# Sequential substitutions in a nanobody against a bacterial RelE/ParE-family toxin

The target was a type II toxin-antitoxin system toxin of the RelE/ParE family, from Bacteria.

Target sequence: MPPRPLQITAFTRPNSKFAKMVRRLPSRMQRELERVIDELCAGELAPGRNLERLRIGDNFYSVRLNRNFRFVFSILDDGIGWAIAVGPHDTAYEVAERSQQ

Starting nanobody sequence: QVQLQESGGGLVQAGGSLRLSCAASGSIRPFLDMGWYRQAPGKQRELVAHSTISGSTNYADSVKGRFTISRDNAKNTVYLQMNSLKPEDTAVYYCNASQWRVRSGDIHYWGQGTQVTVSS

The predicted pose of the binder on its target:
């Protein structure tokens, strides 16, 4: 049987650190982030998003915006998503790791 | 285009009950906050009830114990059960909902309102 899809009700309003990362994104990546959030809330990720549960943090996940950009978020018990980092691969994961300290 | 549509208003005798519904269309994303406001003639619009996506609720003092807000996040719908209605509850009731969008920030939407009239 296939695994159950990840269920997200909605994402919280971003904190100032995440909002700053969004503003730094190229416009096309801002649009892609919007699409990914919609896909996550609909439970229907587009092909190639490569949803992964990360080894860092508690319930941390990543998805691809494209080959180079990642969106890292966590999910709480009630299905509410918390946006953690967005940006180029290494940058996004470094930010996510630091959020655990 | 996101649209909110209220329903369930009408004329009711004091002591009666009504259930308002507000259905959203045009968004696949559940709203963060949803709520009900009302405006009586000659008065300012006031908050009646508010519900967050996580289920926290808040009520105006004048309706506590009589009104109950609930929501169905899967349907982007919010309800207001109004019991023990009083003539003072007569107003146009408006639905409000909010989202956060990557490029637009916080966005609030309003319904067109539904009339509730409570006769003595």
């Amino acid at each position: 049987m296939p695994p159950r899809p990840l269920q997200i009700t909605a994402f919280t309003r971003p904190n100032s650190k995440f909002a700053k990362m969004v503003r730094r994104l190229p416009s096309r990546m801002q649009r892609e982030l919007e699409r990914v959030i919609d896909e996550l809330c609909a439970g229907e990720l587009a092909p190639g998003r490569n949803l992964e549960r990360l080894r860092i943090g508690d319930n941390f996940y990543s998805v691809r915006l494209n080959r180079n950009f990642r969106f890292v978020f966590s999910i709480l018990d009630d299905g509410i998503g918390w946006a953690i980092a967005v940006g180029p691969h290494d940058t996004a994961y470094e930010v996510a790791e630091r959020s655990q300290q | 285009q996101v649209q909110l549509q209220e329903s369930g208003g009408g004329l009711v005798q004091a002591g009666g009950s009504l259930r308002l519904s507000c259905a959203a269309s045009g968004s696949i994303r559940p709203f963060l906050d949803m709520g009900w406001y009302r405006q009586a003639p000659g008065k300012q619009r006031e908050l009646v009830a508010h519900s967050t996506i996580s289920g926290s609720t808040n009520y105006a003092d004048s309706v506590k114990g009589r009104f109950t807000i609930s929501r169905d996040n899967a349907k982007n719908t919010v309800y207001l059960q109004m019991n023990s209605l009083k003539p003072e509850d007569t107003a146009v009731y408006y639905c409000n909902a909010s989202q956060w969008r990557v490029r637009s920030g916080d966005i609030h939407y309003w319904g067109q309102g539904t009339q509730v009239t409570v006769s003595s």

Every structure and effect described here was computed with a structural model; the effects are likely, but none was verified by measurement. Binder residues are numbered sequentially along the chain, not by an antibody scheme.

## Variant I28L, D33K, S98G, R101Y

Two substitutions fell in CDR1 and two in CDR3. In the starting design, binder Ile28 rested against target Asp38, and binder Asp33 formed a salt bridge with target Arg13. Binder Ser98 hydrogen-bonded to the same arginine. Binder Arg101 lay against Glu34 and formed a salt bridge with Asp38, both on a target helix.

For this variant, a gain in affinity was predicted, and all four substitutions were carried into the parent sequence. Leu28 kept the contact with Asp38, and Tyr101 kept the one with Glu34 but lost the salt bridge. Neither Lys33 nor Gly98 held a steady contact. The listed contacts became fewer, so they do not explain the gain, and no single substitution can be credited with it.

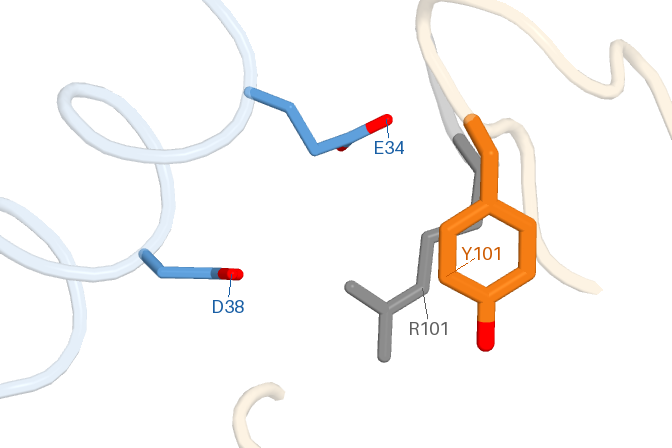
Close-up of R101Y, with the old side chain in gray, the new one in orange, and target residues Glu34 and Asp38 in blue. Dashes in these pictures mark polar contacts in a single prediction; a bond that most other predictions lack is treated as absent in the text.

## Variant R29K, L32W, R103H, D106P

In the parent sequence, binder Arg29 formed salt bridges with target Glu34 and Asp38 and lay against Ile37 and Cys41. Leu32 touched Thr12 and Arg13 in a target loop. In CDR3, Arg103 hydrogen-bonded to Gln30 and rested on Gln30 and Arg31, although its charge matched that of Arg31. Asp106 formed a salt bridge with Arg13.

According to the prediction, the four substitutions together made the binder far worse at holding the target, and the parent sequence was retained. The model gave no dependable placement for the variant, so its new contacts could not be read. One likely contribution was the loss of the negative charge at position 106, which had faced a target arginine.

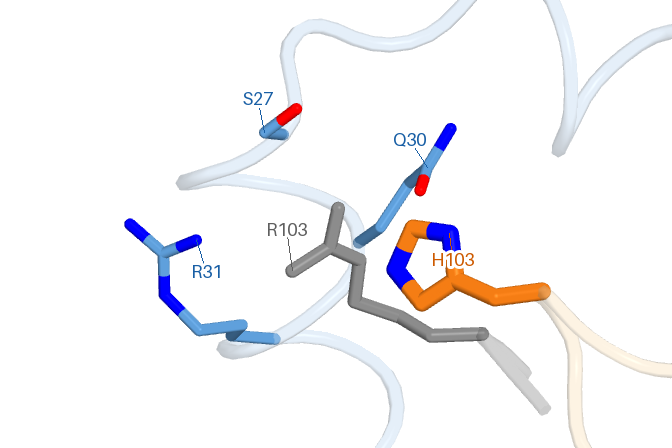
Close-up of R103H, laid onto the earlier design's pose, with target residues Ser27, Gln30 and Arg31.

## Variant L28I, R29K, Y101H, D106R

This variant returned position 28 to its original isoleucine and changed three other contact residues. Leu28 had touched target Asp38, Arg29 had bridged Glu34 and Asp38, Tyr101 had lain against Glu34, and Asp106 had paired with Arg13.

The combination was predicted to weaken binding to the target severely, and it was not kept. Again the binder could not be placed with confidence. D106R probably contributed, since it set a positive charge where a negative one had faced target Arg13. The shares of the other three substitutions remained unresolved.

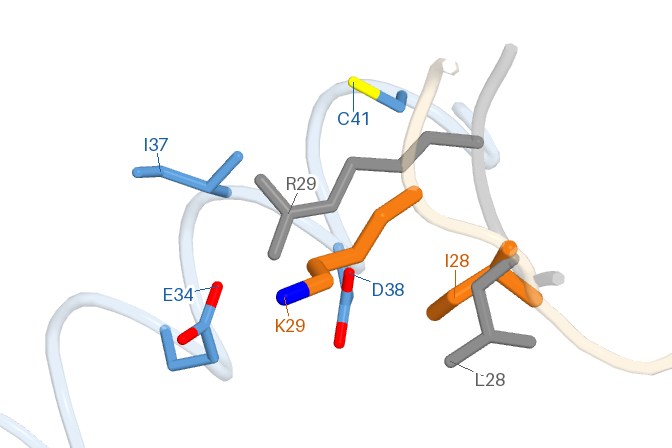
Close-up of R29K and L28I, laid onto the earlier design's pose, with target residues Glu34, Ile37, Asp38 and Cys41.

## Variant L28V, Y101W

Both residues faced the same acidic stretch of target helix: Leu28 touched Asp38, and Tyr101 lay against Glu34. Valine is smaller than leucine, and tryptophan is bulkier than tyrosine.

As for L28V with Y101W, the binder was expected to end up binding far worse, and the parent sequence stood. No reliable pose emerged. Tryptophan kept the aromatic character of position 101, so aromaticity alone was apparently not enough to preserve the interface. Which of the two changes did the damage cannot be told.

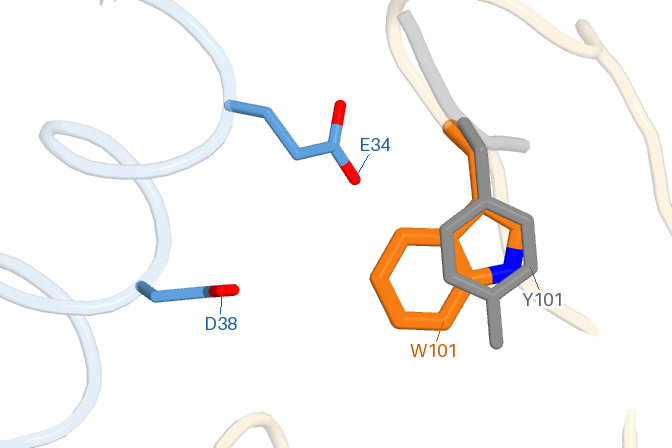
Close-up of Y101W, with target residues Glu34 and Asp38.

## Variant I53P, Y101R, R103G, D106L

Binder Ile53, in CDR2, rested on target Ala10 and Ile80. The other three positions lay in CDR3: Tyr101 against Glu34, Arg103 on Gln30 and Arg31 with a hydrogen bond to Gln30, and Asp106 in its salt bridge with Arg13. Y101R restored the residue of the starting design.

For this variant, a large loss of affinity was predicted, and none of its substitutions was carried forward. The model did not settle on a trustworthy arrangement. Glycine has no side chain with which to replace the contacts of Arg103, and leucine cannot pair with a charged arginine. Either deficit could have contributed.

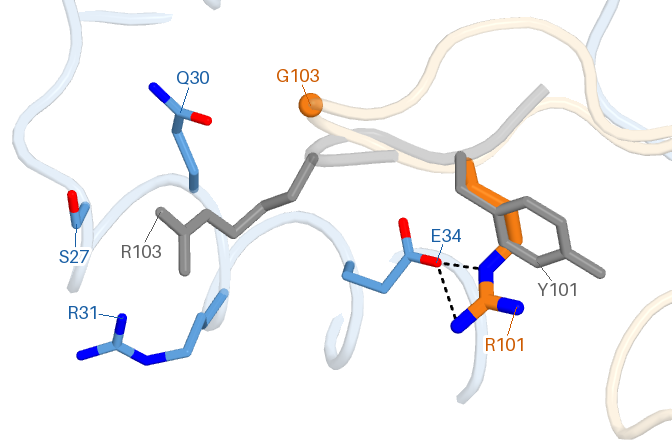
Close-up of R103G and Y101R, with target residues Ser27, Gln30, Arg31 and Glu34.

## Variant R29K

Here position 29 was changed alone. Binder Arg29 formed salt bridges with both target Glu34 and target Asp38, and it also lay against Ile37 and Cys41 on the same helix. Lysine preserves the positive charge.

According to the prediction, R29K made the binder far worse at holding the target, and arginine was kept. No confident placement was obtained. Since the charge was unchanged, charge alone did not appear to suffice. Arginine's broader charged group is probably better suited than lysine's single amine to serving two acidic residues at once.

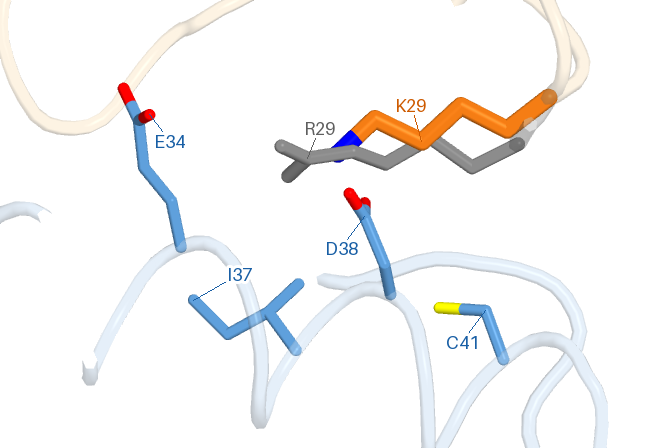
Close-up of R29K, with target residues Glu34, Ile37, Asp38 and Cys41.

## Variant L32T

Binder Leu32, in CDR1, rested against target Thr12 and Arg13. Threonine is smaller and more polar.

L32T was predicted to weaken binding to the target, though less drastically than R29K, and leucine was retained. The variant did yield a readable pose, in which Thr32 made only a glancing contact with target Phe11. The likely reason is that threonine offered less nonpolar surface to this loop than leucine had.

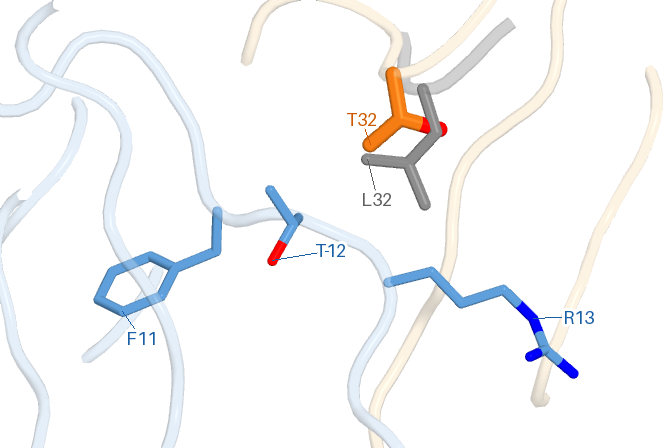
Close-up of L32T, with target residues Phe11, Thr12 and Arg13.

## Variant Y101D

Binder Tyr101 lay against target Glu34, with no charged partner of its own. The single substitution replaced its aromatic ring with a short, negatively charged side chain.

As for Y101D, the binder was expected to end up binding far worse, and tyrosine remained in the parent sequence. The model lost its confident pose. A plausible cause is repulsion, since the new aspartate would have carried the same charge as the neighbouring target Glu34.

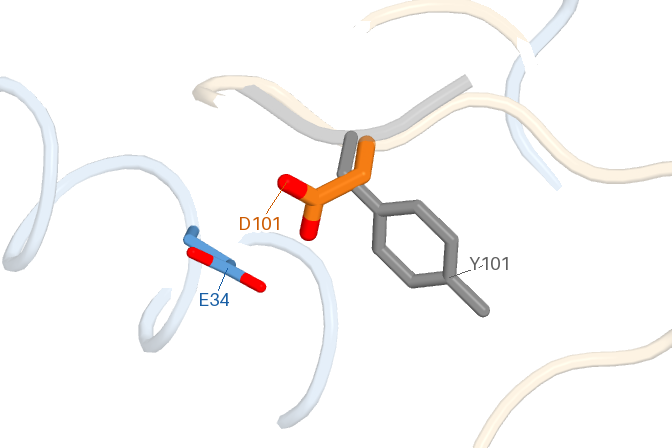
Close-up of Y101D, with target residue Glu34.

## Variant R29I, V102N

Arg29 held its two salt bridges with target Glu34 and Asp38. Binder Val102, in CDR3, rested on Gln30, Leu33 and Glu34, and its backbone formed a hydrogen bond to Glu34.

For R29I with V102N, a large loss of affinity was predicted, and the parent sequence was left unchanged. No dependable pose was available to show new contacts. Isoleucine cannot form salt bridges, which probably mattered at position 29. The effect of asparagine at position 102 could not be separated from it.

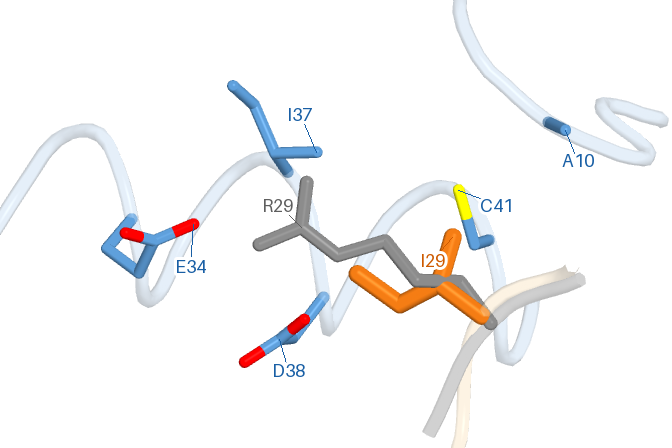
Close-up of R29I, laid onto the earlier design's pose, with target residues Ala10, Glu34, Ile37, Asp38 and Cys41.

## Variant V102P

Position 102 was next changed alone. Val102 contributed both side-chain contact with target Gln30, Leu33 and Glu34 and a backbone hydrogen bond to Glu34. Proline is also nonpolar, but its ring restrains the backbone.

According to the prediction, V102P made the binder worse at holding the target, and valine was kept. Pro102 still touched Leu33 and Glu34, but the contact with Gln30 and the backbone hydrogen bond were gone. Elsewhere, Arg29 lost its salt bridge with Glu34, and Tyr101 lost its contact with the same residue. The restrained proline backbone probably disturbed this part of the loop.

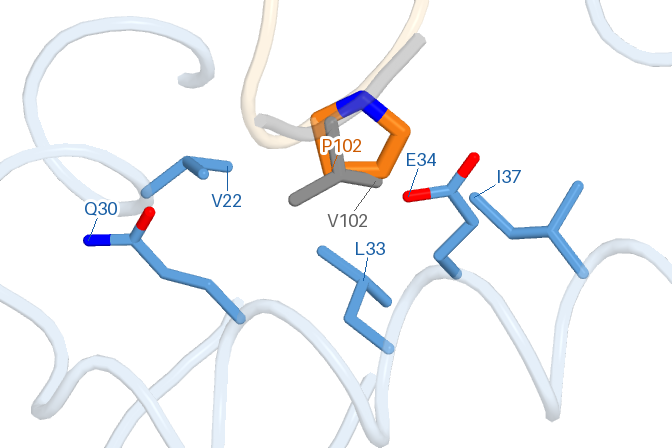
Close-up of V102P, with target residues Val22, Gln30, Leu33, Glu34 and Ile37.

## Variant I53L, D106L

Ile53 rested on target Ala10 and Ile80, and Asp106 formed its salt bridge with target Arg13. I53L was a conservative exchange between nonpolar side chains, whereas D106L removed a charge.

The pair was predicted to weaken binding to the target, and neither substitution was kept. Leu53 reproduced both contacts of Ile53, while Leu106 only grazed Arg13. The lost salt bridge is therefore the more likely source of the deficit, although the two changes were not tested separately.

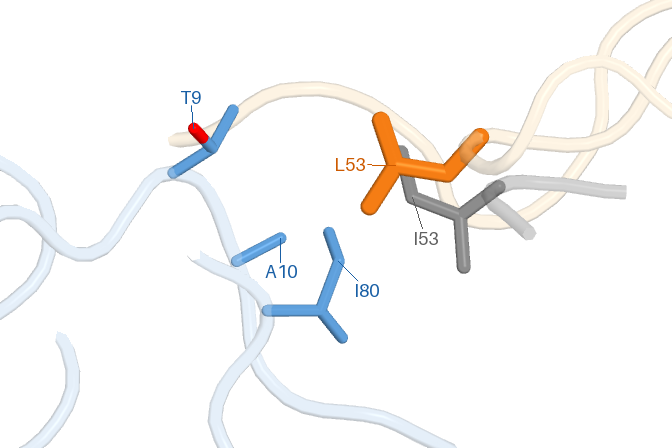
Close-up of I53L, with target residues Thr9, Ala10 and Ile80.

## Variant R29F, P30I, V102N, R103Q

Arg29 bridged target Glu34 and Asp38, and Pro30 beside it had only slight contact with Thr9. Val102 combined its side-chain contacts with the backbone hydrogen bond to Glu34, and Arg103 engaged Gln30 while lying close to the like-charged Arg31.

As for this combination, the binder was expected to end up binding far worse, and the parent sequence persisted. The model could not place the variant reliably. Phenylalanine, being uncharged, could not replace the salt bridges of Arg29, which offers a likely partial reason. The other three effects stayed entangled with it.

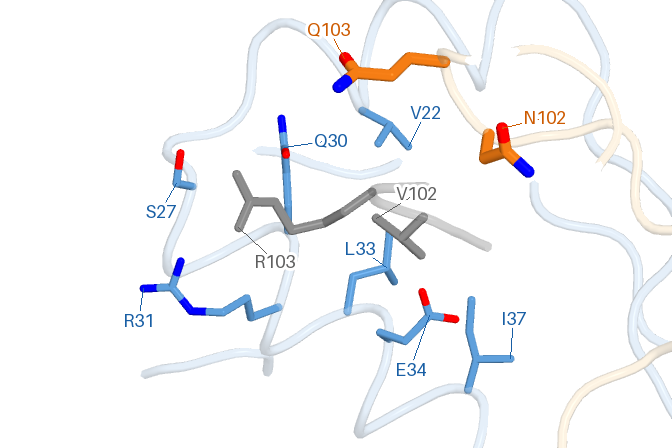
Close-up of R103Q and V102N, laid onto the earlier design's pose, with target residues Gln30, Arg31, Leu33 and Glu34.

## Variant L32A, V102K

Leu32 rested on target Thr12 and Arg13, and Val102 on Gln30, Leu33 and Glu34. Alanine shortened the first side chain; lysine made the second long and charged.

For this variant, a large loss of affinity was predicted, and both original residues were retained. No new contacts could be assigned with confidence. Alanine probably left too little nonpolar surface at position 32, but the contribution of Lys102 was not isolated.

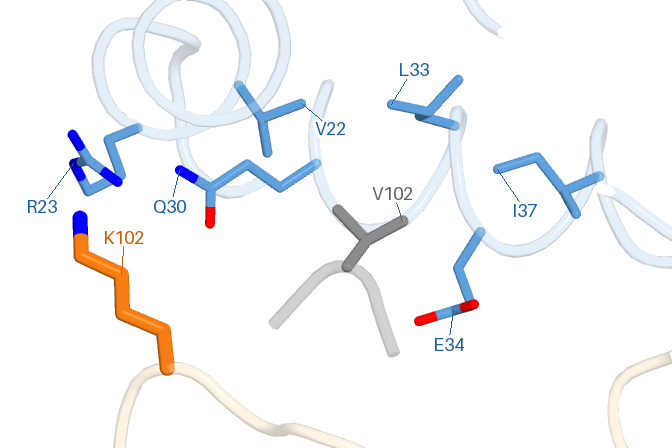
Close-up of V102K, laid onto the earlier design's pose, with target residues Val22, Arg23, Gln30, Leu33, Glu34 and Ile37.

## Variant L28K

Binder Leu28, in CDR1, touched target Asp38, an acidic residue that a leucine cannot pair with. Lysine introduced a positive charge at this position.

According to the prediction, L28K made the binder better at holding the target, and Lys28 entered the parent sequence. The new side chain remained against Asp38, with no salt bridge identified. Attraction between the opposite charges is nevertheless a reasonable explanation.

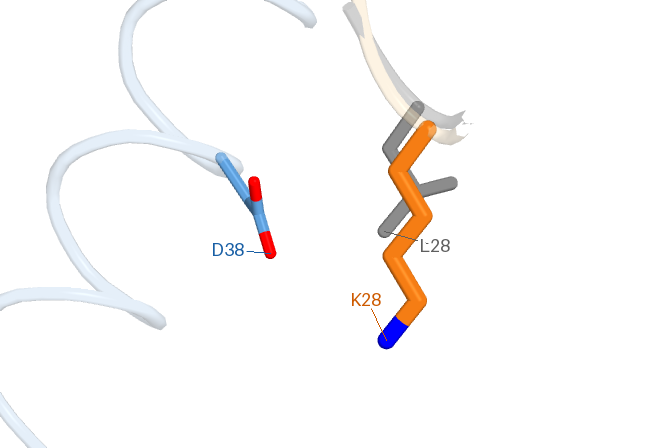
Close-up of L28K, with target residue Asp38.

## Variant P30A, R103M

Pro30 rested against target Thr9. Arg103 hydrogen-bonded to Gln30 and lay against it, but its positive charge remained close to that of target Arg31.

The pair was predicted to strengthen binding to the target, and both substitutions were carried forward. Ala30 kept the contact with Thr9 and added a backbone-to-backbone hydrogen bond with it. Met103 touched Gln30 and Arg31, and its backbone hydrogen-bonded to Glu34. Ile53 lost its contact with Ala10, and Asp106 lost side-chain packing on Arg13 but not its salt bridge. Removing the like charge near Arg31 probably helped, though the two substitutions were not separated.

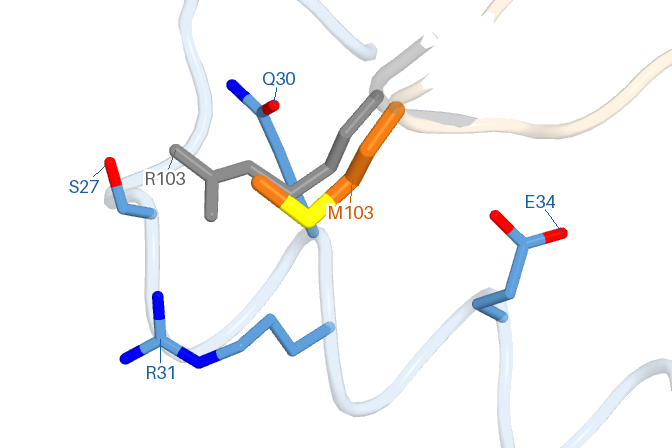
Close-up of R103M, with target residues Ser27, Gln30, Arg31 and Glu34.

## Variant R29Q, L32N, S54A, Y101F

Arg29 still bridged target Glu34 and Asp38. Leu32 now made only light contact with the loop from Ala10 to Arg13, Ser54 had no steady contact, and Tyr101 lay against Glu34.

As for this variant, the binder was expected to end up binding far worse, and no substitution was kept. Gln29 touched Ala10 and Cys41, and its side chain hydrogen-bonded to the backbone of Phe11, but both salt bridges were gone. Asn32 rested on Thr12 and Arg13, Ala54 remained without contact, and Phe101 barely met Glu34. Ile53 gained contacts with Ala10 and Thr12, while Ala30 lost its packing against Thr9. The uncharged glutamine was probably a poor substitute for arginine opposite two acids.

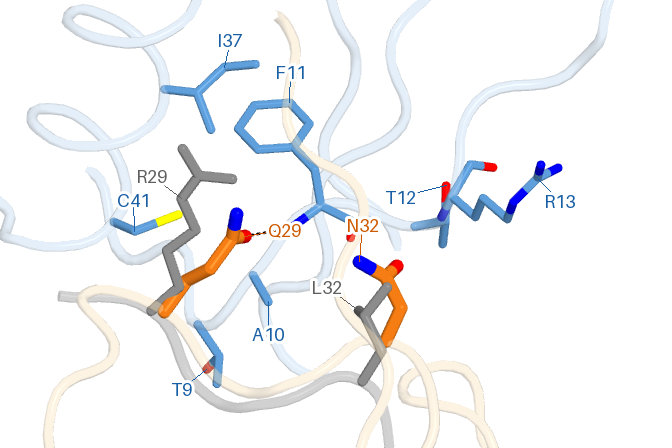
Close-up of R29Q and L32N, with target residues Ala10, Phe11, Thr12, Arg13 and Cys41.

## Variant L32P, Y101D, V102I, D106G

Leu32 lightly touched the target loop, Tyr101 lay against Glu34, Val102 held its contacts and backbone hydrogen bond on the helix, and Asp106 paired with Arg13. V102I was the mildest change of the four.

For this variant, a large loss of affinity was predicted, and the parent sequence was retained. Its pose was too uncertain to interpret. Y101D had already been predicted to be severely harmful alone, probably through its charge near Glu34, so the result says little about isoleucine at position 102.

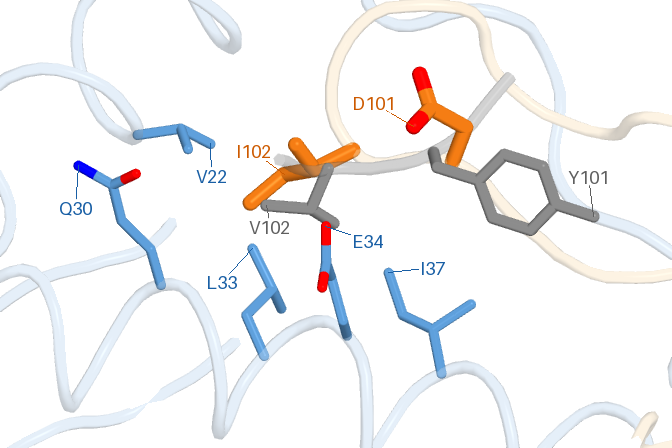
Close-up of V102I and Y101D, with target residues Val22, Gln30, Leu33, Glu34 and Ile37.

## Variant R29H, A30G, L32T, I53R

Arg29 held its salt bridges, Ala30 its backbone hydrogen bond and contact with target Thr9, Leu32 its light contacts with the loop, and Ile53 its contact with Ile80.

According to the prediction, the four substitutions made the binder far worse at holding the target, and none was adopted. No confident pose remained from which to read contacts. Histidine is mostly uncharged near neutral pH, so it probably could not replace Arg29 opposite Glu34 and Asp38. The other changes may have added to the loss.

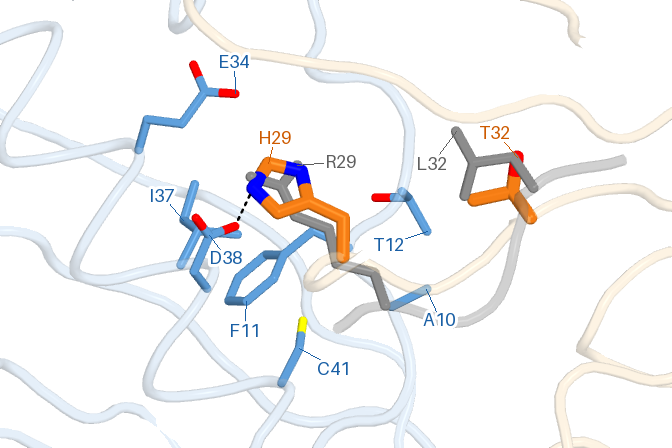
Close-up of R29H and L32T, with target residues Phe11, Thr12, Glu34, Asp38 and Cys41.

## Variant A30R, S54D, D106E, I107R

Ala30 contacted target Thr9 through packing and a backbone-to-backbone hydrogen bond, and Asp106 formed a salt bridge with target Arg13. Ser54 and Ile107 had no steady target contact.

The combination was predicted to weaken binding to the target, and the parent sequence was kept. Arg30 preserved both interactions with Thr9, Glu106 preserved the salt bridge, and positions 54 and 107 remained without contact. Leu32 even gained a contact with Thr12, and Trp100 one with Ile37. The contacts therefore do not explain the predicted loss.

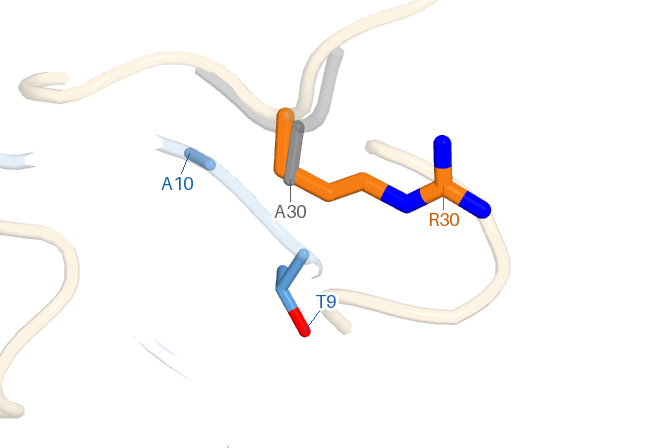
Close-up of A30R, with target residues Thr9 and Ala10.

## The final design

The best design overall was the parent sequence established by P30A and R103M. It differed from the starting nanobody by I28K, P30A, D33K, S98G, R101Y and R103M, and its predicted affinity was far better than that of the start.

Final nanobody sequence: QVQLQESGGGLVQAGGSLRLSCAASGSKRAFLKMGWYRQAPGKQRELVAHSTISGSTNYADSVKGRFTISRDNAKNTVYLQMNSLKPEDTAVYYCNAGQWYVMSGDIHYWGQGTQVTVSS

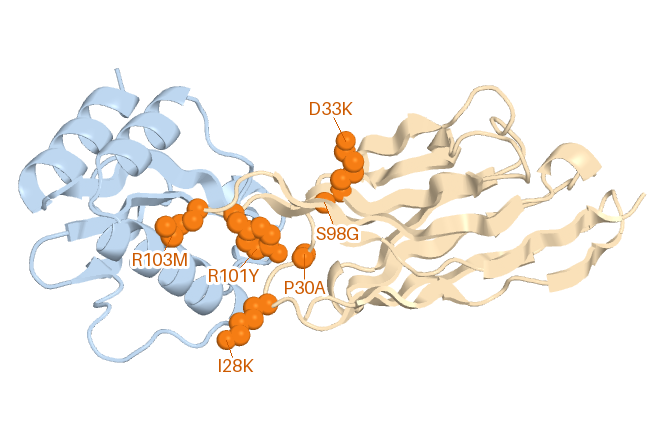
The whole final complex, with the target in pale blue, the binder in pale orange, and the side chains that differ from the start shown as orange spheres.

## What this target wants from a binder

The predictions favored a binder that met the acidic helix of the target with a precisely placed positive charge. Arginine at position 29 was the clearest requirement: lysine alone was predicted to be far worse, and every combination that replaced this arginine fared equally badly. Position 28, beside Asp38, was more tolerant. Isoleucine and leucine both served in improving or starting designs, but lysine was predicted to be better still.

In CDR3, tyrosine was the preferred residue at position 101. Aspartate alone was strongly disfavored, which argues against a negative charge near Glu34; the doubts about tryptophan, phenylalanine, histidine and arginine rest on combinations. Valine at position 102 supplied nonpolar contact and a backbone hydrogen bond, and proline there was predicted to be harmful. Methionine at position 103 appeared to suit the surface around Gln30 and Arg31 better than arginine, although it arrived together with P30A.

Around the target's basic loop, an acidic residue at position 106 seemed valuable for pairing with Arg13. Its replacements were tested only in combinations, and glutamate kept the salt bridge without yielding a better variant. Leucine at position 32 was preferred over threonine, while a small residue at position 30 and a nonpolar one at position 53 were compatible with the best design. Trp100 also touched the target but was never varied, so its importance remains open.

The predictions thus advise keeping Arg29, Tyr101 and Val102, keeping an acid at position 106, and avoiding negative charge opposite the helix. They also caution that preserved contacts do not guarantee preserved affinity, as the last combination showed.